The binder covers a patch of strands and helices, with an aspartate in a connecting loop, on an ACT domain-containing protein from Bacteroidota. All structures and binding effects described here are computed, not measured.

Target sequence: MRNDFIIEVLADNNFSVLNRMINVLNRRRVRIKKLVAHENEENFRKGGATMLLHTTPEMIEKVKQQLEKLIEVESANYYKADTVQRDALFSIDTLNDKHLSKSY

Starting nanobody (VHH): QVQLQESGGGLVQPGGSLRLSCTASESIFSLVSVGWYRQISGKERELVARIEIKDSGLDYSDSVKGRFTITRDNTKNTVYLQMNSLKRGDTAVYYCNALSITGRRIQFIWGQGTQVTVSS

Here is the predicted structure of the unmutated complex.
């Protein structure tokens, strides 16, 4: 049965690591509903990605294993997304567009 | 970066009680929510209880309503899960999770987990 999973990847921040992660997903034909990539603020040589994936429990486990085989990847951990977590990932642009007081 | 430390797990008989603690390394006032999730062996991690920091909104899964209570102590940066009337089906690894949103950065922060075993 297909579910929404969040997978969190910690990795070395080099030019090709994001592309290699996406290739793992594409080869497995895993649907990416959202991808947020980031640089570690304290160490720019490190970073990661948070991905919302629509897939099966069996496939997300295979994706985790394949991501962890990439030399740049330190860890990949997944869990079933709940509604609040999913909404937060989709709401980030809306929060920035609203007329709310916030620091830039 | 905020770190979460869980404690309070253990072995308890059916009908017993335990209290889990989740202590944040920084002020919890900077967080959107703090909650407890559990992973029953062979199943996906699921929400148990969540408290929204700004308005103290509470969210409980149906399976624990009336038996579990989430509370917080702001002076200790700690969120508690009081688990009463425990059943064998509550056996799981319990994880603390925090949602942090700062500007455009969303972080889902997890603790290491603490084992709760309900067995006679």
């Amino acid at each position: 049965m297909r579910n929404d999973f969040i997978i969190e990847v910690l990795a070395d921040n080099n030019f090709s690591v994001l592309n290699r992660m996406i290739n793992v997903l594409n080869r497995r034909r895993v649907r990416i509903k959202k991808l947020v990539a980031h640089e570690n603020e304290e160490n720019f040589r490190k970073g990661g990605a948070t991905m919302l994936l629509h897939t099966t429990p069996e496939m997300i486990e295979k994706v985790k294993q394949q991501l962890e085989k990439l030399i740049e990847v330190e860890s990949a951990n997944y869990y079933k997304a709940d509604t609040v977590q999913r909404d937060a990932l989709f709401s980030i642009d809306t929060l920035n567009d609203k007329h709310l007081s916030k620091s830039y | 970066q905020v770190q979460l430390q869980e404690s309070g797990g253990g072995l308890v008989q059916p009908g017993g009680s335990l209290r889990l603690s989740c202590t944040a390394s920084e002020s919890i006032f900077s967080l959107v929510s703090v909650g407890w999730y559990r992973q029953i062996s062979g199943k996906e991690r699921e929400l148990v209880a969540r408290i929204e920091i700004k308005d103290s909104g509470l969210d409980y899964s149906d399976s624990v309503k009336g038996r579990f209570t989430i509370t917080r102590d702001n002076t200790k940066n700690t969120v508690y899960l009081q688990m009463n009337s425990l059943k064998r089906g509550d056996t799981a690894v319990y994880y603390c999770n925090a949602l942090s949103i700062t500007g455009r950065r969303i972080q889902f922060i997890w603790g290491q987990g603490t084992q709760v075993t309900v067995s006679s």

Residues are numbered sequentially along each chain, without an antibody numbering scheme. The starting design is the current lead until a variant scores above it. Its CDR3 loop lies against a largely nonpolar stretch that includes target Ala88, Leu89 and Ile92, while binder Tyr37 and Arg50 make polar contacts with target Asp82.

## Variant 1: position 108

Q: What happens when binder CDR3 takes the edit Phe108 to Gln?

A: Predicted affinity is lower. Phe108 rests against target Ile6, Thr50, Gln85 and Leu89, and a flexible amide may replace that packing poorly. The variant cannot be placed reliably, so its contacts are unknown.

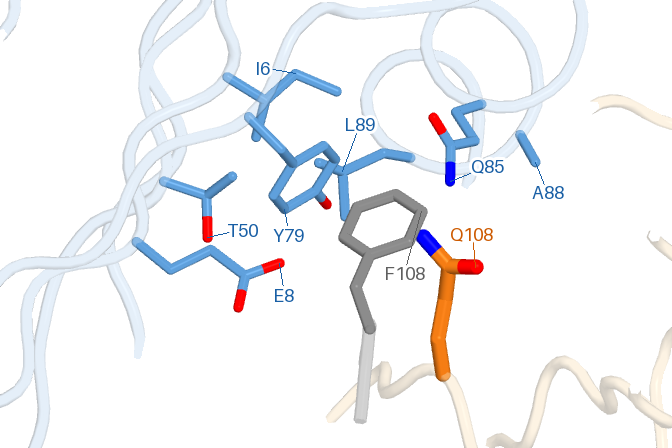
Phe108 to Gln near target Ile6, Thr50, Gln85 and Leu89, with the old side chain gray, the new one orange and target residues blue. Dashes in these pictures mark polar contacts in a single prediction; the description keeps to bonds found in a majority of the models.

## Variant 2: positions 50, 104 and 108

Q: How does the binder fare with Arg50 to Leu in CDR2, plus Arg104 to Leu and Phe108 to Met in CDR3?

A: It scores below the current lead, with no dependable pose. Leucine cannot keep Arg50's salt bridge to target Asp82. Arg104's packing against target Ile92 and Asn96 and the Phe108 ring are also at stake, so no single edit can be blamed.

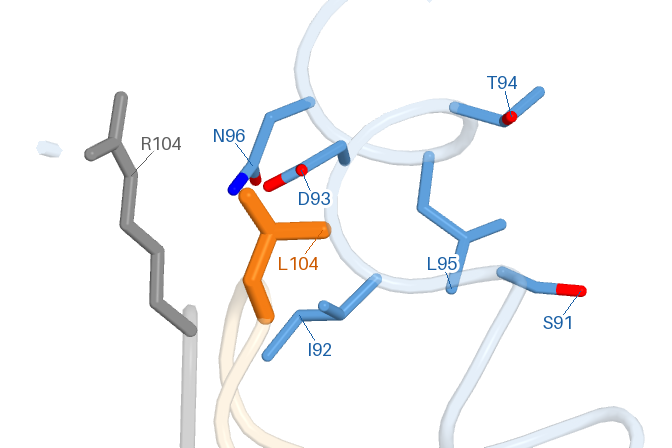
Arg104 to Leu, laid onto the earlier pose, near target Ile92 and Asn96.

## Variant 3: positions 99, 105 and 106

Q: What follows from Leu99 to Phe, Arg105 to Asp and Ile106 to Gly, all in CDR3?

A: The result is a predicted loss, and the new arrangement is uncertain. In the current lead, Leu99 touches target Ala88, Ile106 covers target Ala88, Leu89 and Ile92, and Arg105 only grazes the surface. Glycine's lack of a side chain is one plausible cause.

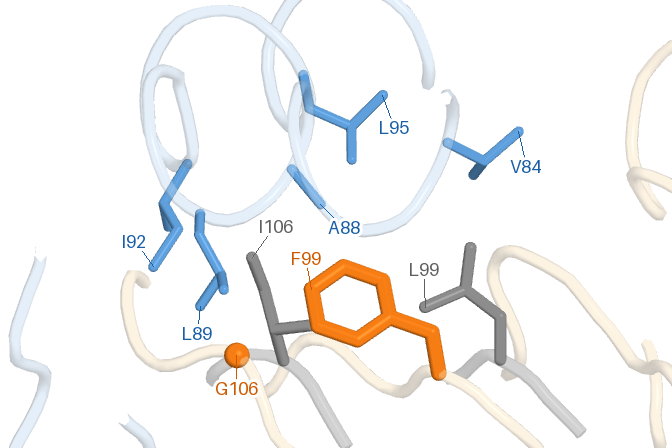
Leu99 to Phe and Ile106 to Gly beside target Ala88, Leu89 and Ile92.

## Variant 4: position 108

Q: How does Phe108 to Val in CDR3 compare?

A: The variant is predicted to bind more weakly. Valine is nonpolar, but its short, branched side chain may not span the ring's contacts from target Ile6 to Leu89. No reliable pose is available to check this.

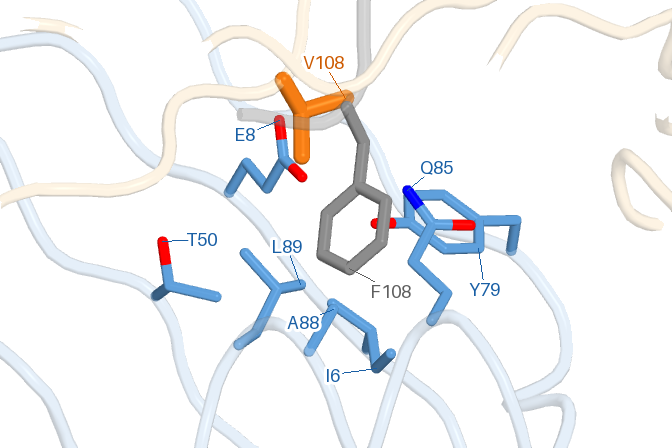
Phe108 to Val among target Ile6, Thr50, Gln85 and Leu89.

## Variant 5: positions 101, 103 and 108

Q: What do the CDR3 edits Ile101 to Leu, Gly103 to Leu and Phe108 to Glu do together?

A: They lower predicted affinity and leave the pose unresolved. Beforehand, Ile101 touches target Leu95 and Gly103 has no lasting partner. Glu108 could bring a negative charge into a partly nonpolar site near target Glu8, though its effect is not isolated.

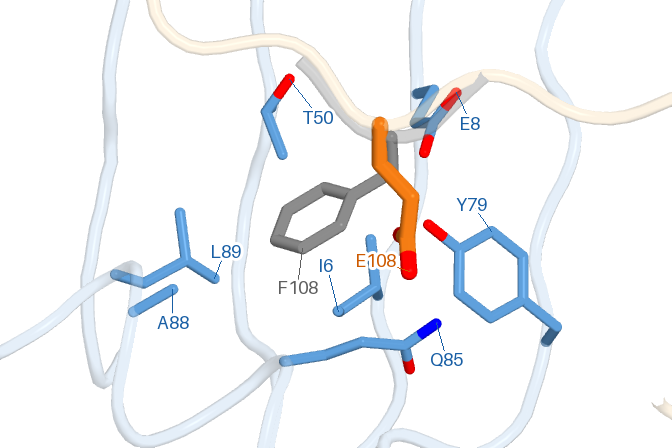
Phe108 to Glu, laid onto the earlier pose, near target Ile6, Glu8 and Leu89.

## Variant 6: positions 104 to 106

Q: What is the effect of Arg104 to Tyr, Arg105 to Gly and Ile106 to Val in CDR3?

A: This variant scores below the current lead. All three original residues touch target Ile92, Arg105 only faintly. The edits may disturb that packing or loosen the loop, but the new contacts cannot be established.

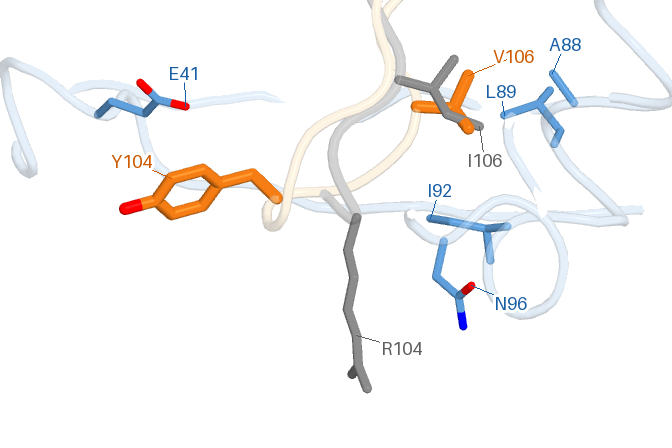
Ile106 to Val and Arg104 to Tyr near target Ala88, Ile92 and Asn96.

## Variant 7: position 108

Q: How does the binder respond to Phe108 to Ser in CDR3?

A: Predicted affinity is much higher, and this becomes the current lead. Ser108 gives up the ring's contacts with target Ile6 and Thr50, still touches Leu89, and hydrogen-bonds to Glu8 and Gln85. Since glutamine and valine both score below phenylalanine, the site probably favors a group that is both small and polar.

The pose also shifts, which may contribute. Binder Tyr37 now meets target Tyr79, and binder Glu44 meets target Pro57 and Tyr78. Binder Leu99 leaves target Ala88, and binder Ile106 leaves target Leu89.

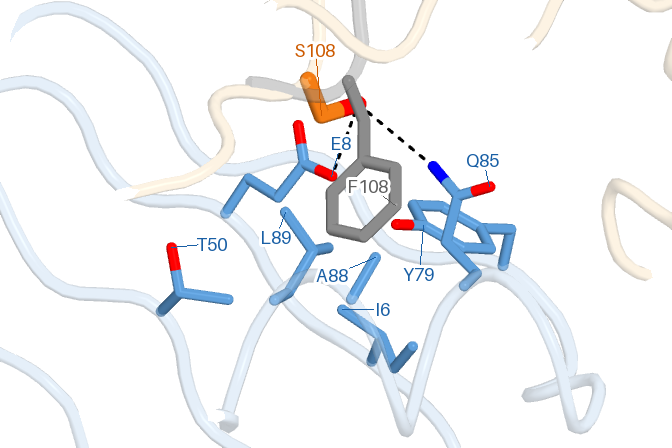
Phe108 to Ser among target Glu8, Gln85 and Leu89.

## Variant 8: positions 104 to 106

Q: With Ser108 carried forward, what do Arg104 to Thr, Arg105 to Gln and Ile106 to Leu do in CDR3?

A: They bring a large predicted loss. In the current lead's pose, Arg104 forms a salt bridge with target Asp93, whereas neutral Thr104 only brushes Glu41 and Ile92. Leu106 keeps target Ala88 but loses Thr94. Gln105 retains target His38, adding packing against Glu41 and a hydrogen bond to the Glu39 backbone. Those additions apparently fall short, particularly as binder Glu46 and Ser108 lose packing with target Lys80 and Leu89, respectively.

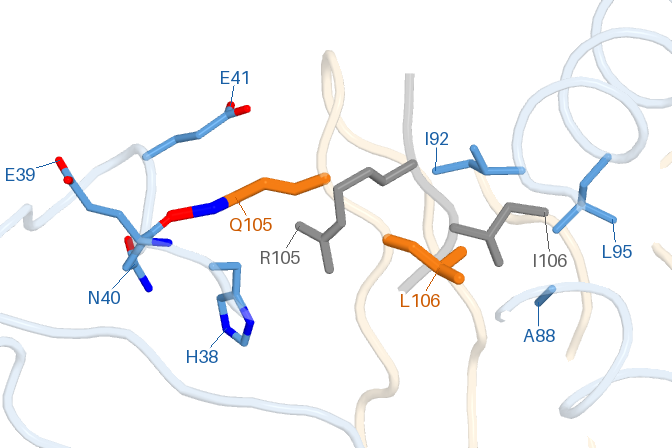
Ile106 to Leu and Arg105 to Gln near target His38, Glu39, Glu41 and Ala88.

## Variant 9: position 57

Q: What does Gly57 to Asp in CDR2 do?

A: The variant scores far below the current lead. The pose shifts, yet neither residue holds a steady contact with the target, so the contacts do not explain the result.

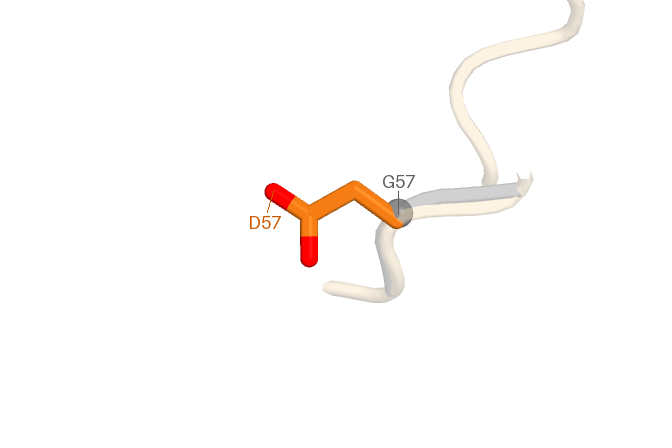
Gly57 to Asp, with the old binder laid onto the new pose and no target residue close enough to draw.

## Variant 10: positions 32, 54 and 99

Q: How do Val32 to Asn in CDR1, Lys54 to Gln in CDR2 and Leu99 to Met in CDR3 fare?

A: Predicted affinity is much lower, and no trustworthy pose emerges. In the current lead, Leu99 lies against target Gln85, Val32 skims target Leu100, and Lys54 has no stable partner. These sparse contacts leave the cause open.

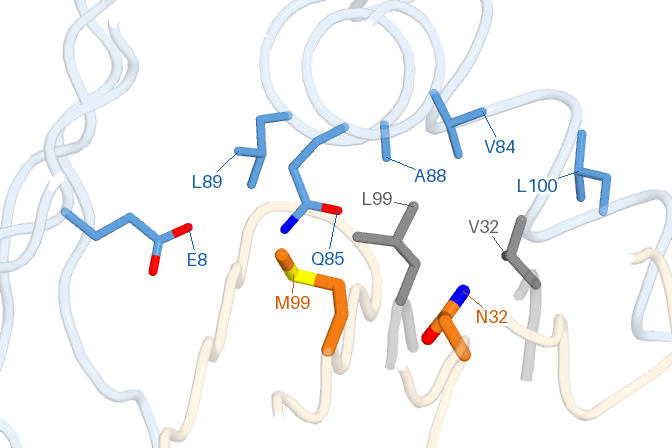
Leu99 to Met and Val32 to Asn near target Gln85, Ala88 and Leu100.

## Variant 11: position 106

Q: What happens with Ile106 to Val alone in CDR3?

A: Predicted affinity is essentially unchanged, and the current lead keeps isoleucine. Valine, one carbon smaller, holds target Ala88 but no longer reaches Thr94, suggesting that this particular contact contributes little.

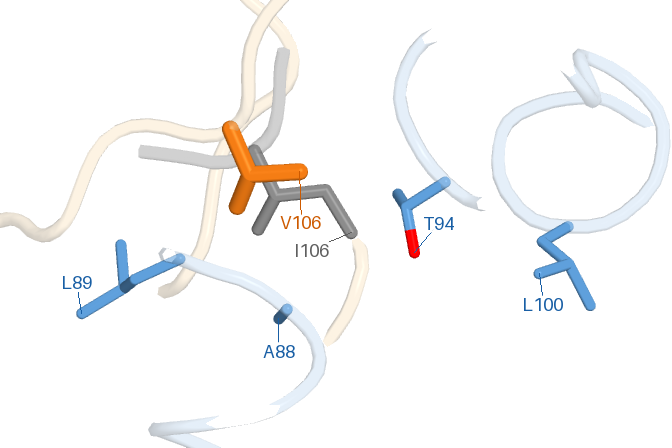
Ile106 to Val beside target Ala88 and Thr94.

## Variant 12: positions 52, 57 and 101

Q: What comes of Glu52 to Phe and Gly57 to Asp in CDR2, with Ile101 to Phe in CDR3?

A: The variant is predicted to bind more tightly and becomes the current lead. Where Glu52 hardly reaches target Val84 and His99, Phe52 packs against both. Positions 57 and 101 previously lacked steady partners. Now Asp57 forms a salt bridge with target Lys98 and a hydrogen bond with His99, while Phe101 lies on target Leu100, Ser101 and Lys102. Binder Lys54 and Asp55 add hydrogen bonds to this segment, although binder Arg105 leaves target His38.

Asp57 alone gives a large predicted loss, so its value seems to depend on context. The new rings may hold the target's C-terminal segment within its reach.

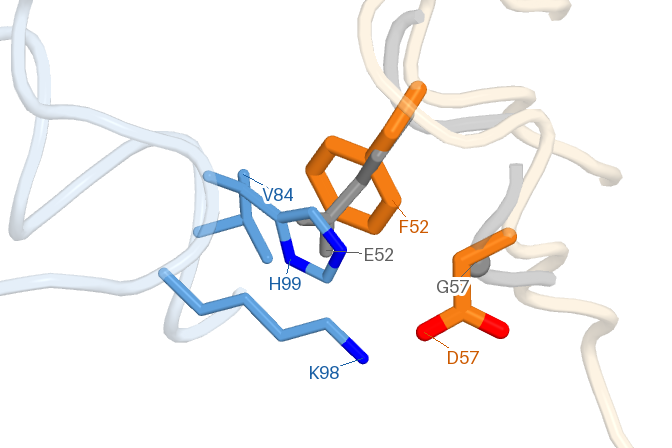
Glu52 to Phe and Gly57 to Asp beside target Val84, Lys98 and His99.

## Variant 13: positions 29, 33 and 106

Q: What is the effect of adding Phe29 to Leu and Ser33 to Ala in CDR1, and Ile106 to Phe in CDR3?

A: There is a predicted gain, and all three edits join the current lead. Phe106 keeps isoleucine's contacts with target Ala88 and Leu100 and adds Thr94, Ser103 and Tyr104. Binder Asp55 gains a salt bridge to target Lys102, and binder Lys54 trades its earlier hydrogen bonds for one to that residue's backbone. The broad ring is a plausible contributor, since neither CDR1 position steadily touches the target before or after, but no variant separates the edits.

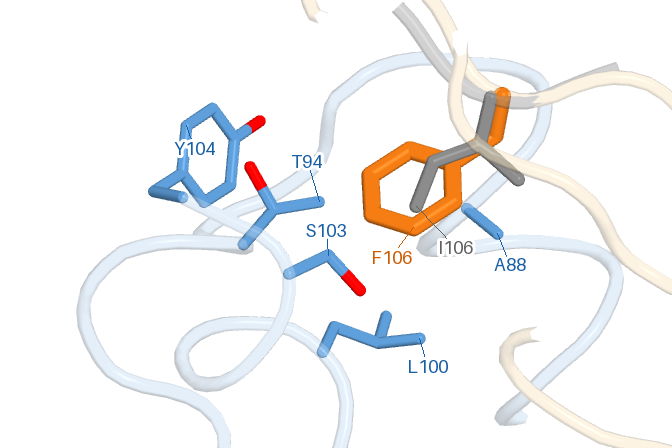
Ile106 to Phe among target Ala88, Thr94, Leu100, Ser103 and Tyr104.

## Variant 14: positions 50, 55 and 97

Q: How do Arg50 to Lys and Asp55 to Glu in CDR2, plus Asn97 to Thr in CDR3, compare?

A: They score far below the current lead, without a credible pose. Arg50 and Asp55 form salt bridges with target Asp82 and Lys102, respectively, while Asn97 just grazes target Gln85. Charges are preserved, so the bridges may need a specific length and geometry, or threonine may disturb the base of the loop.

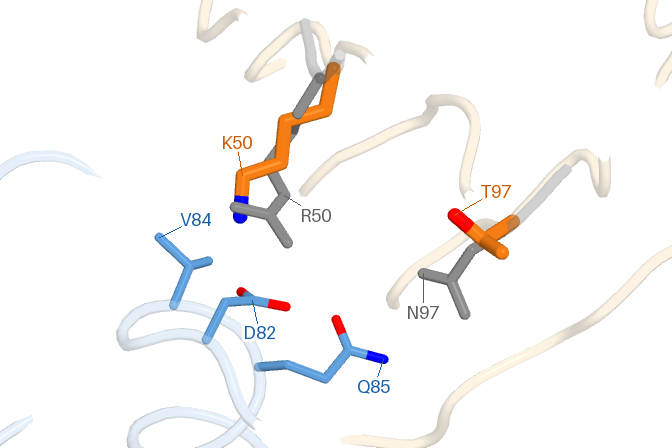
Arg50 to Lys and Asn97 to Thr, laid onto the earlier pose, near target Asp82, Val84 and Gln85.

## Variant 15: position 57

Q: What follows from Asp57 to Tyr in CDR2?

A: The variant is predicted to bind much more weakly. Aspartate's bonds to target Lys98 and His99 disappear, and the bulky, neutral tyrosine finds no lasting partner. The pose shifts, and binder Glu46 and Asp55 lose their salt bridges to target Lys80 and Lys102. In this setting, Asp57 appears to steady the wider interface.

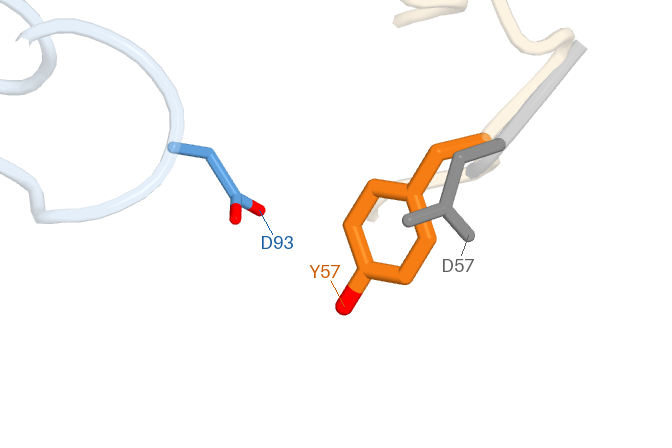
Asp57 to Tyr, with the old binder laid onto the new pose and target Asp93 drawn.

## Variant 16: positions 55, 99 and 108

Q: What do Asp55 to Ser in CDR2, with Leu99 to Ala and Ser108 to Met in CDR3, produce?

A: The predicted loss is large, and the binder's placement is uncertain. Ser55 lacks the charge that pairs with target Lys102, Ala99 offers less surface to target Ala88, and Met108 has no hydroxyl for target Glu8 and Gln85. Any of these could contribute.

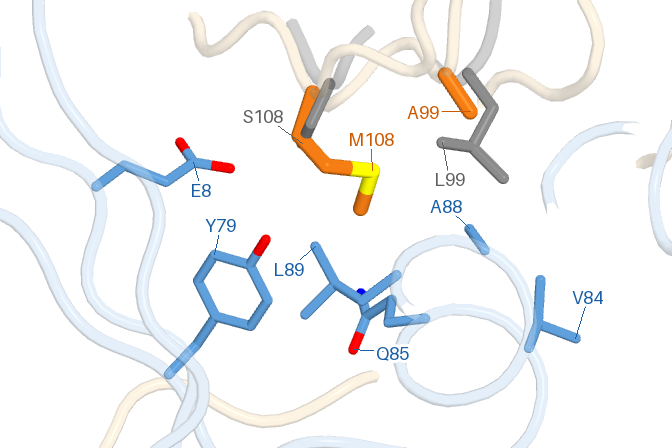
Ser108 to Met and Leu99 to Ala near target Glu8, Gln85 and Ala88.

## The resulting design

Variant 13 is the best overall, with predicted affinity far above the start and a confidently modelled interface. It carries Phe29 to Leu, Ser33 to Ala, Glu52 to Phe, Gly57 to Asp, Ile101 to Phe, Ile106 to Phe and Phe108 to Ser.

Final sequence: QVQLQESGGGLVQPGGSLRLSCTASESILSLVAVGWYRQISGKERELVARIFIKDSDLDYSDSVKGRFTITRDNTKNTVYLQMNSLKRGDTAVYYCNALSFTGRRFQSIWGQGTQVTVSS

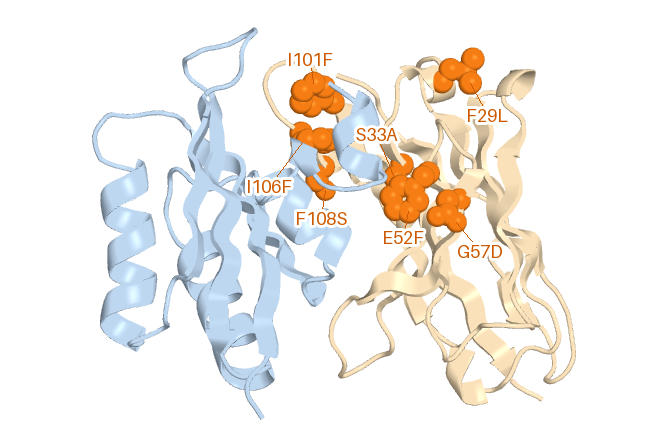
The whole final complex, with the target pale blue, the binder pale orange and side chains that differ from the start as orange spheres.

## What this target wants

The predictions favor a small hydroxyl at binder position 108, between target Glu8 and Gln85. They also favor designs with aromatic rings at 52, 101 and 106, covering target Val84, Ala88 and the C-terminal segment, although each ring arrives alongside other edits.

Around this packing, the favored design matches charges: binder Arg50 with target Asp82, binder Glu44 and Glu46 with target Lys80, binder Asp55 with target Lys102, and binder Asp57 with target Lys98. Framework residues Tyr37 and Trp110 rest on target Tyr79 and hydrogen-bond to target Asp82 and Glu8, respectively.

The predictions argue against the larger side chains tried at 108, against introducing Asp57 without its companion edits, and against replacing it with tyrosine once it is engaged. More tentatively, they favor leaving established salt bridges alone, even when a replacement keeps the charge.